The target is human uteroglobin.

Target sequence: EICPSFQRVIETLLMDTPSSYEAAMELFSPDQDMREAGAQLKKLVDTLPQKPRESIIKLMEKIAQSSLCN

Starting minibinder sequence: SKKLERLFKEAKVIFRKAVKVLKQIKLSNLDIVRMAKKAKKKGSKEMLEETQRFHDRVNRIGRGALMILREEADELNKKIEKAEAEEAAQ

All structures and effects described here come from computational prediction, and none has been confirmed by experiment.

The first candidate makes the binder swap Met67Lys, and the modelled interface deteriorates. In the binder's second helix, Met67 rests against target Leu48, Pro49 and Pro52, whereas lysine finds no lasting partner. A charged tip is probably a poor match for this nonpolar patch. The starting design remains the parent, the best design so far and the basis for the next comparison.

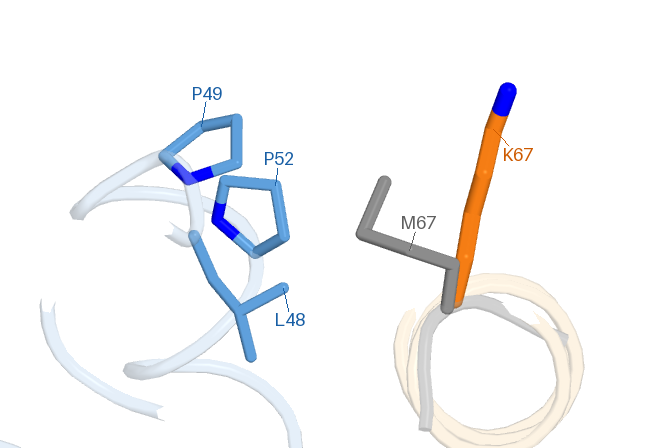
Met67Lys is shown by target Leu48, Pro49 and Pro52, with the old side chain gray, the new one orange and target residues blue. Only one of the repeated predictions is pictured each time, with dashes for its possible hydrogen bonds; the text goes by what most predictions agree on, which may be fewer bonds.

Ala18Ile and Val19Ile, made together in the first helix, are predicted to improve binding. Alanine only grazes target Ile56, while isoleucine settles against it. At position 19, the longer side chain keeps target Phe6 and also reaches Ile10. Both swaps plausibly fill hydrophobic space, though their contributions cannot be separated. This candidate becomes the parent.

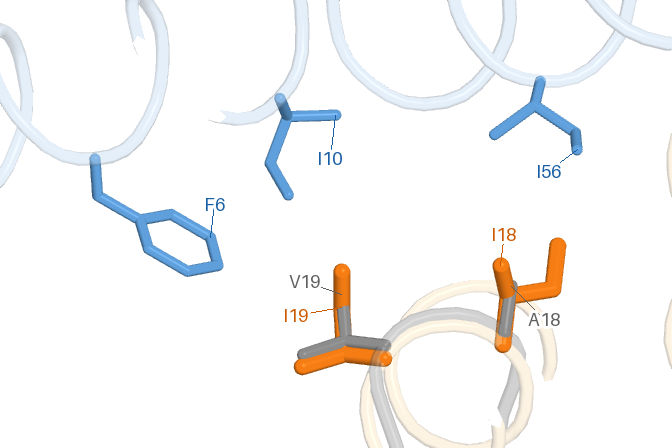
Ala18Ile and Val19Ile appear with target Phe6, Ile10 and Ile56.

With Ile18Leu, predicted affinity is lower. Either side chain meets target Ile56, but elsewhere binder Lys26 loses its contacts with target Met34 and Leu41. Leucine and isoleucine are the same size and branch at different carbons, which suggests that shape matters here as well as hydrophobicity. Ile18 stays.

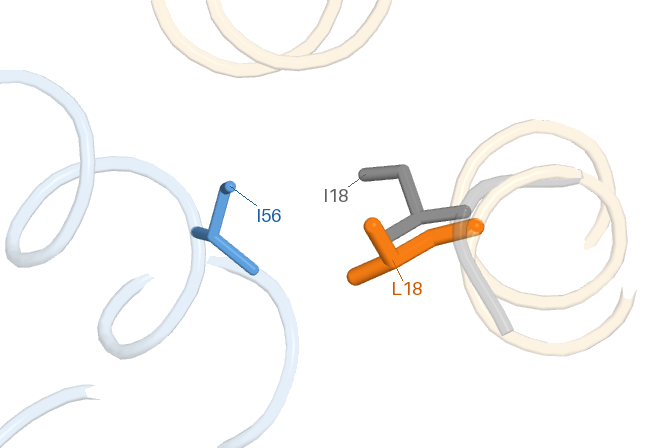
Ile18Leu is drawn beside target Ile56.

Asn59Val, in the second helix, is computed to be unfavorable. Valine lies against target Leu44 just as asparagine does, so the direct contact does not explain the result. Binder Arg63, one turn along, loses a hydrogen bond to the backbone of target Thr47, which may contribute. The parent keeps Asn59.

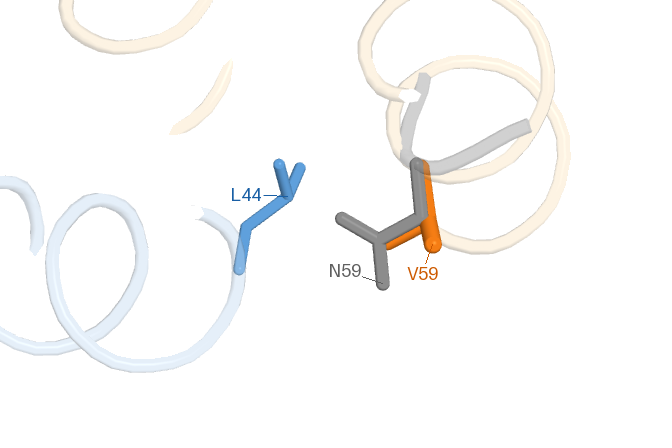
Asn59Val sits next to target Leu44.

The first-helix swap Leu30His is expected to hurt. Both residues touch target Asp33 and Met34, so the partners alone give no reason. One possibility is that a polar, rigid ring suits the methionine less well than leucine's hydrocarbon does. Leu30 is retained.

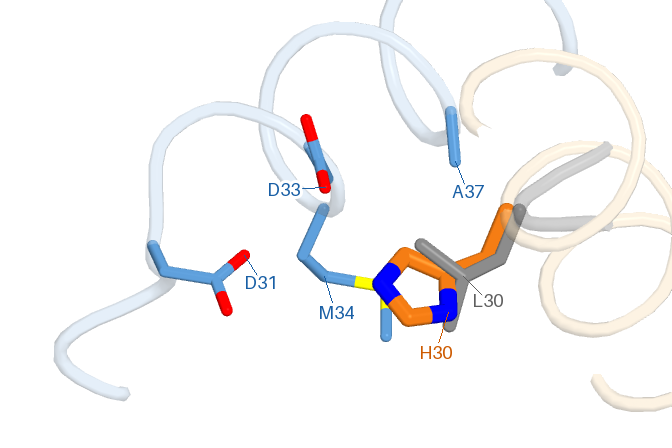
Leu30His is shown among target Asp31, Asp33, Met34 and Ala37.

When Met67Val and Ile80Gln are combined in the second helix, the modelled interface deteriorates sharply. In the parent, the methionine covers target Leu48, Pro49 and Pro52, and the isoleucine leans on target Lys62. The candidate cannot be placed reliably on the target, so its contacts are unknown. Shortening one nonpolar side chain and making the other polar could each cost packing, and neither swap is kept.

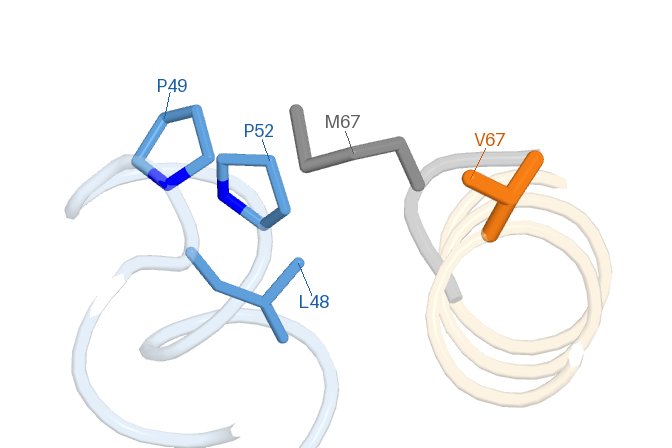
Met67Val appears with target Leu48, Pro49 and Pro52.

Lys26Asn with Asn29Leu leaves predicted affinity about level. In the first helix, the shorter residue 26 keeps target Leu41 but lets go of Met34 and Ala37. Leucine at 29 gives up a hydrogen bond to the backbone of target Ala37 and adds contact with Leu41. Gains and losses may cancel, and the parent is unchanged.

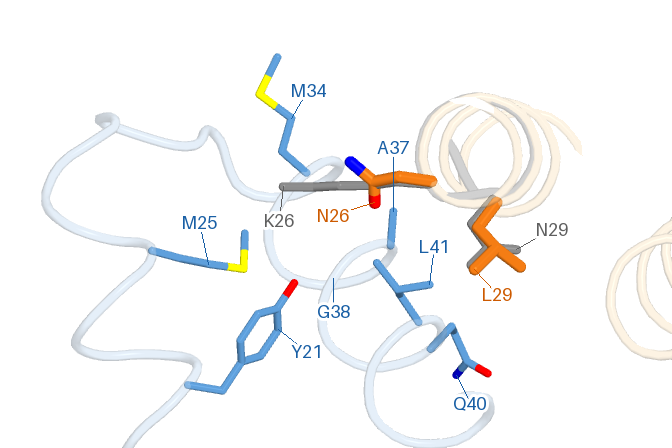
Lys26Asn and Asn29Leu are drawn with target residues including Met34, Ala37, Gln40 and Leu41.

Leu22Tyr is predicted to impair binding severely. From the middle of the first helix, leucine contacts target Leu13, and tyrosine reaches Ile10 and Leu41 as well. Touching more residues need not mean fitting better: the large ring may crowd this hydrophobic site or bury its hydroxyl without a partner. Leu22 remains.

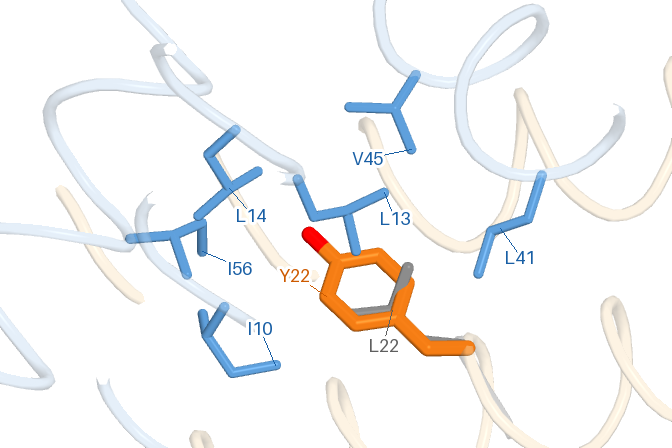
Leu22Tyr is surrounded by target residues including Ile10, Leu13 and Leu41.

For Phe15Val, predicted affinity is lower. This first-helix phenylalanine lies on target Met60 and Ile63. Valine keeps both and adds Ile2 and Leu59, but binder Ile19 loses target Ile10 and binder Met67 loses target Pro52. The surfaces appear to resettle around the smaller side chain at a cost elsewhere, and the swap is dropped.

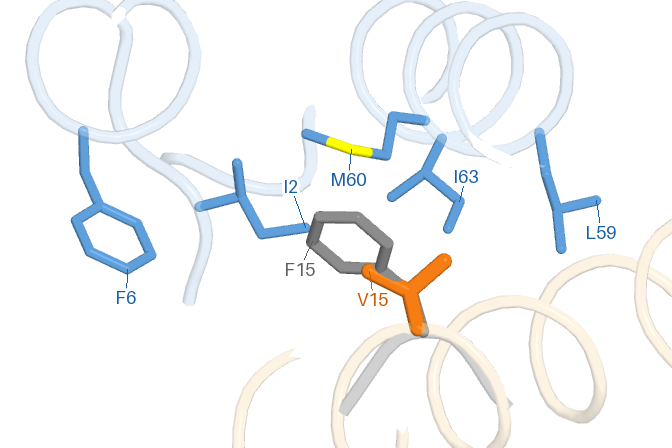
Phe15Val is shown with target Ile2, Phe6, Leu59, Met60 and Ile63.

At the same position, Phe15Leu is computed to be unfavorable. Leucine holds target Met60 and Ile63 and picks up Leu59 and Leu68, while binder Ala11 and Ile14 lose target Ile63 and Leu59, respectively. With two smaller aliphatic residues falling short, the bulk or flat face of the ring seems to matter. Phe15 stays in the parent.

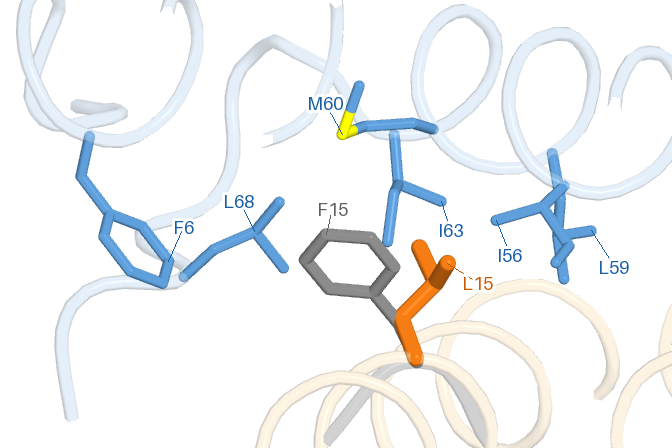
Phe15Leu appears among target residues including Leu59, Met60, Ile63 and Leu68.

Phe8Asn, near the start of the first helix, is computed to be roughly neutral. Phenylalanine touches target Ser66, and asparagine has no persistent partner. Losing a whole aromatic ring with so little effect suggests that this edge of the interface contributes little. The parent stands.

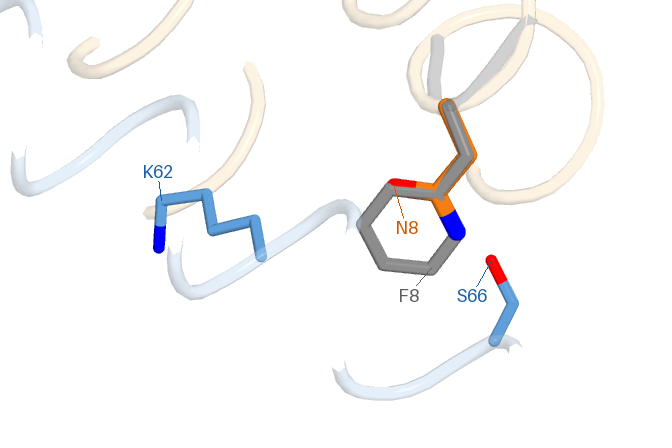
Phe8Asn is shown near target Lys62 and Ser66.

The pair Ile19Trp and Val33Ile, both in the first helix, is expected to hurt. Tryptophan meets the same target residues as isoleucine, Phe6 and Ile10, so its bulk brings no new partner. Residue 33 keeps target Glu36 but trades Asp33 for Ala37, and the salt bridge from binder Lys37 to target Glu36 disappears. Crowding at either site could be responsible, and neither swap is carried forward.

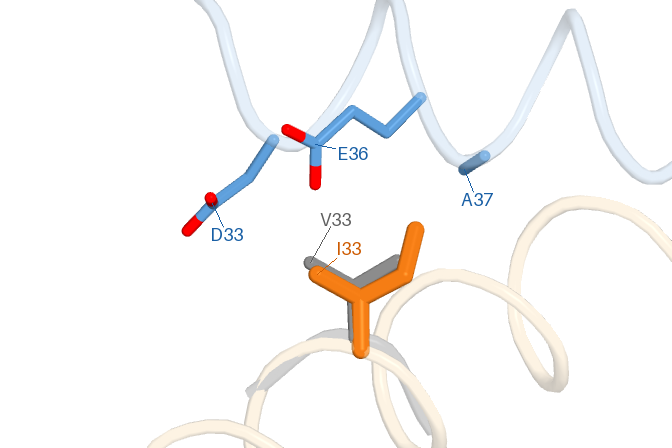
Val33Ile is drawn by target Asp33, Glu36 and Ala37.

Val33Ala makes predicted affinity much lower. Valine sits against target Asp33 and Glu36, whereas alanine only brushes Glu36. Binder Lys26 also loses target Met34 and Leu41, and binder Asn29 loses its hydrogen bond to target Ala37. Despite its acidic neighbors, the valine probably helps seat this whole stretch of helix, and it is retained.

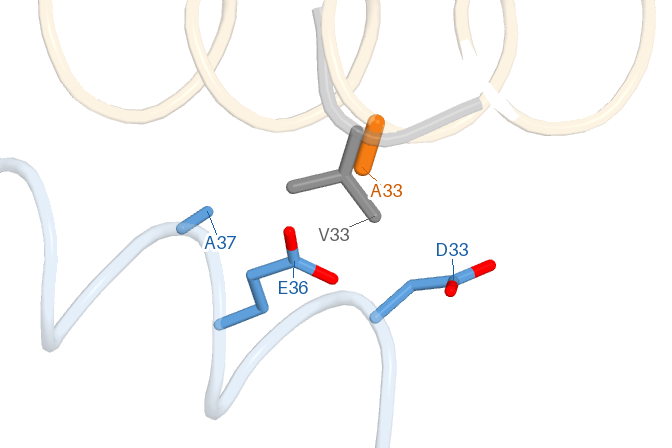
Val33Ala appears beside target Asp33, Glu36 and Ala37.

With Glu81Asp, late in the second helix, the modelled interface improves. Glutamate forms a salt bridge with target Lys58, while aspartate pairs with both Lys58 and Lys62. The charge is the same, so the shorter side chain probably holds it in a better place between the two lysines. Binder Asn77 also gains contact with target Lys62. This candidate is the new parent.

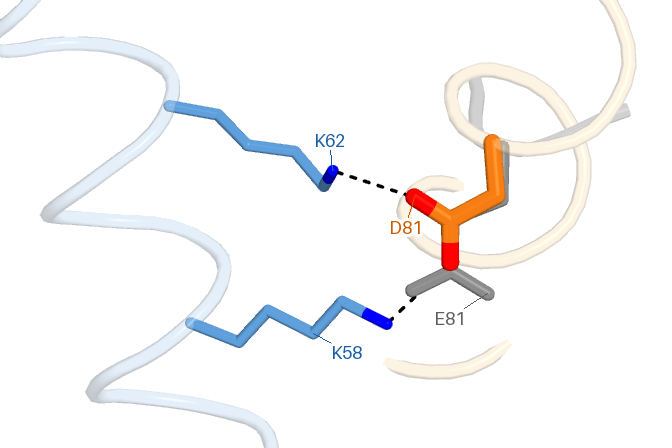
Glu81Asp is drawn with target Lys58 and Lys62.

Lys26Tyr and Arg34His, combined in the first helix, are expected to make little difference. Tyrosine keeps target Met34 and exchanges Leu41 for Ala37 and Gly38. Histidine replaces arginine's salt bridge to target Asp33 with a hydrogen bond and close contact. Both positions stay engaged, which may be why the pair is tolerated, but it is not adopted.

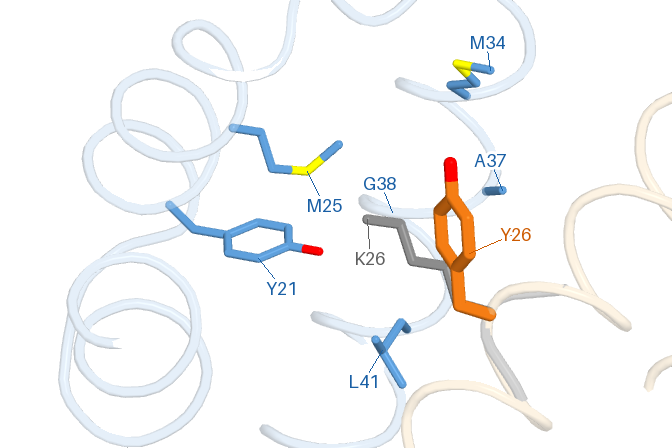
Lys26Tyr sits among target residues including Met34, Ala37, Gly38 and Leu41.

The second-helix swap Arg70Ala is predicted to improve binding. Arginine lies along target Pro52 and Ser55, whereas alanine tucks against Pro52 and Ile56. One turn along, binder Asp74 trades a hydrogen bond to target Ser55 for a salt bridge with target Lys51. Removing a long, positive side chain near target Lys51 and Arg53 may ease both crowding and repulsion. Ala70 joins the parent.

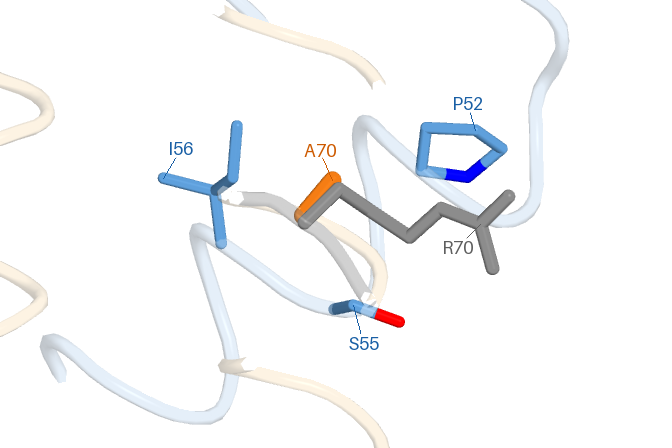
Arg70Ala is shown against target Pro52, Ser55 and Ile56.

After Phe8Leu, the modelled interface is about as good as before. The ring touches target Lys62 and Ser66 in this parent, and leucine keeps only Lys62. As with asparagine, the position seems tolerant of a smaller side chain. The parent keeps Phe8.

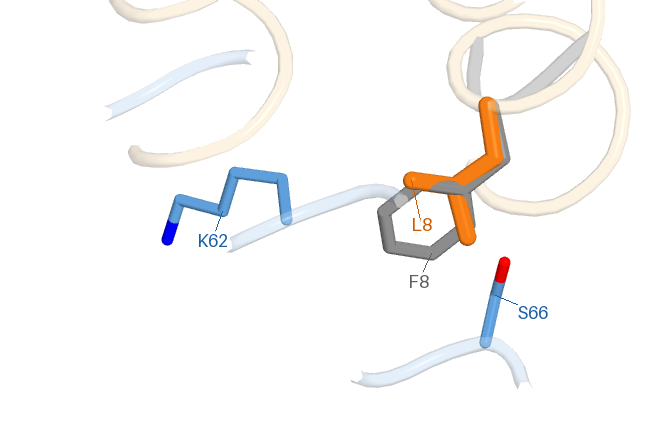
Phe8Leu appears next to target Lys62 and Ser66.

Asn29Gln with Leu30Met leaves predicted binding essentially unchanged. Glutamine stays against target Ala37 and Gln40 but lacks asparagine's hydrogen bond to the Ala37 backbone. Methionine keeps target Met34 and shifts from Asp33 to Ala37. These first-helix swaps each preserve the residue's general character, which may explain the neutral result. Neither is taken up.

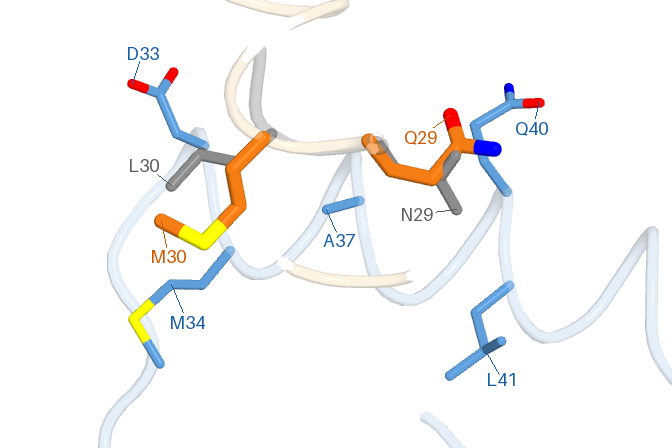
Asn29Gln and Leu30Met are drawn with target Asp33, Met34, Ala37, Gln40 and Leu41.

Leu22Tyr together with Asn77Glu is computed to be strongly unfavorable. Tyrosine again extends beyond target Leu13 to Ile10 and Leu41. In the second helix, glutamate keeps target Lys58 and Lys62 but loses Leu59 and the hydrogen bond to the Ser55 backbone. Leu22Tyr alone is very costly in an earlier parent, so it may account for the drop, and the effect of Asn77Glu remains unknown. Both swaps are discarded.

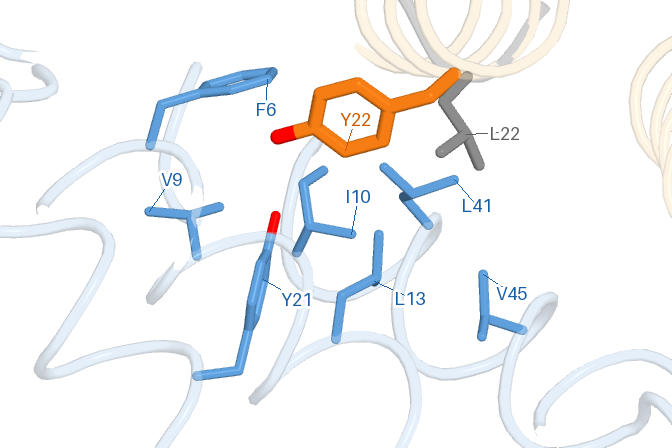
Leu22Tyr is shown among target residues including Phe6, Ile10, Leu13 and Leu41.

The best design overall carries Ala18Ile, Val19Ile, Arg70Ala and Glu81Asp. Its interface is confidently modelled, and its predicted affinity is much higher than that of the starting design.

Final minibinder sequence: SKKLERLFKEAKVIFRKIIKVLKQIKLSNLDIVRMAKKAKKKGSKEMLEETQRFHDRVNRIGRGALMILAEEADELNKKIDKAEAEEAAQ

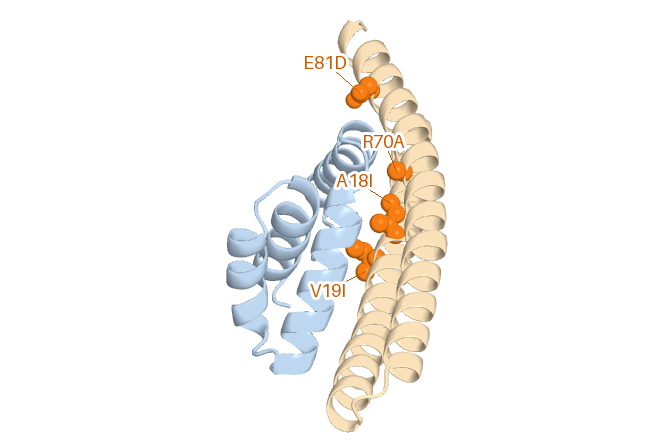
The whole final complex is shown with the target pale blue, the binder pale orange and the side chains that differ from the start as orange spheres.

Against uteroglobin, the predictions favor a closely fitted hydrophobic core. On the binder's first helix, this means phenylalanine at 15 for target Met60 and Ile63, isoleucines at 18 and 19 for target Ile56, Phe6 and Ile10, and leucine at 22 for target Leu13. Further along, they favor a nonpolar residue at 30 and valine at 33. On the second helix, they favor asparagine over valine at 59, methionine at 67 across target Leu48, Pro49 and Pro52, a small alanine at 70, and aspartate at 81 between target Lys58 and Lys62.

Binder position 8 appears tolerant, as do 26, 29 and 34, though these three are varied only in paired swaps. The predictions argue against shrinking 15 or 33, changing the branching at 18, and placing tyrosine at 22, histidine at 30 or a long, positive side chain at 67 or 70.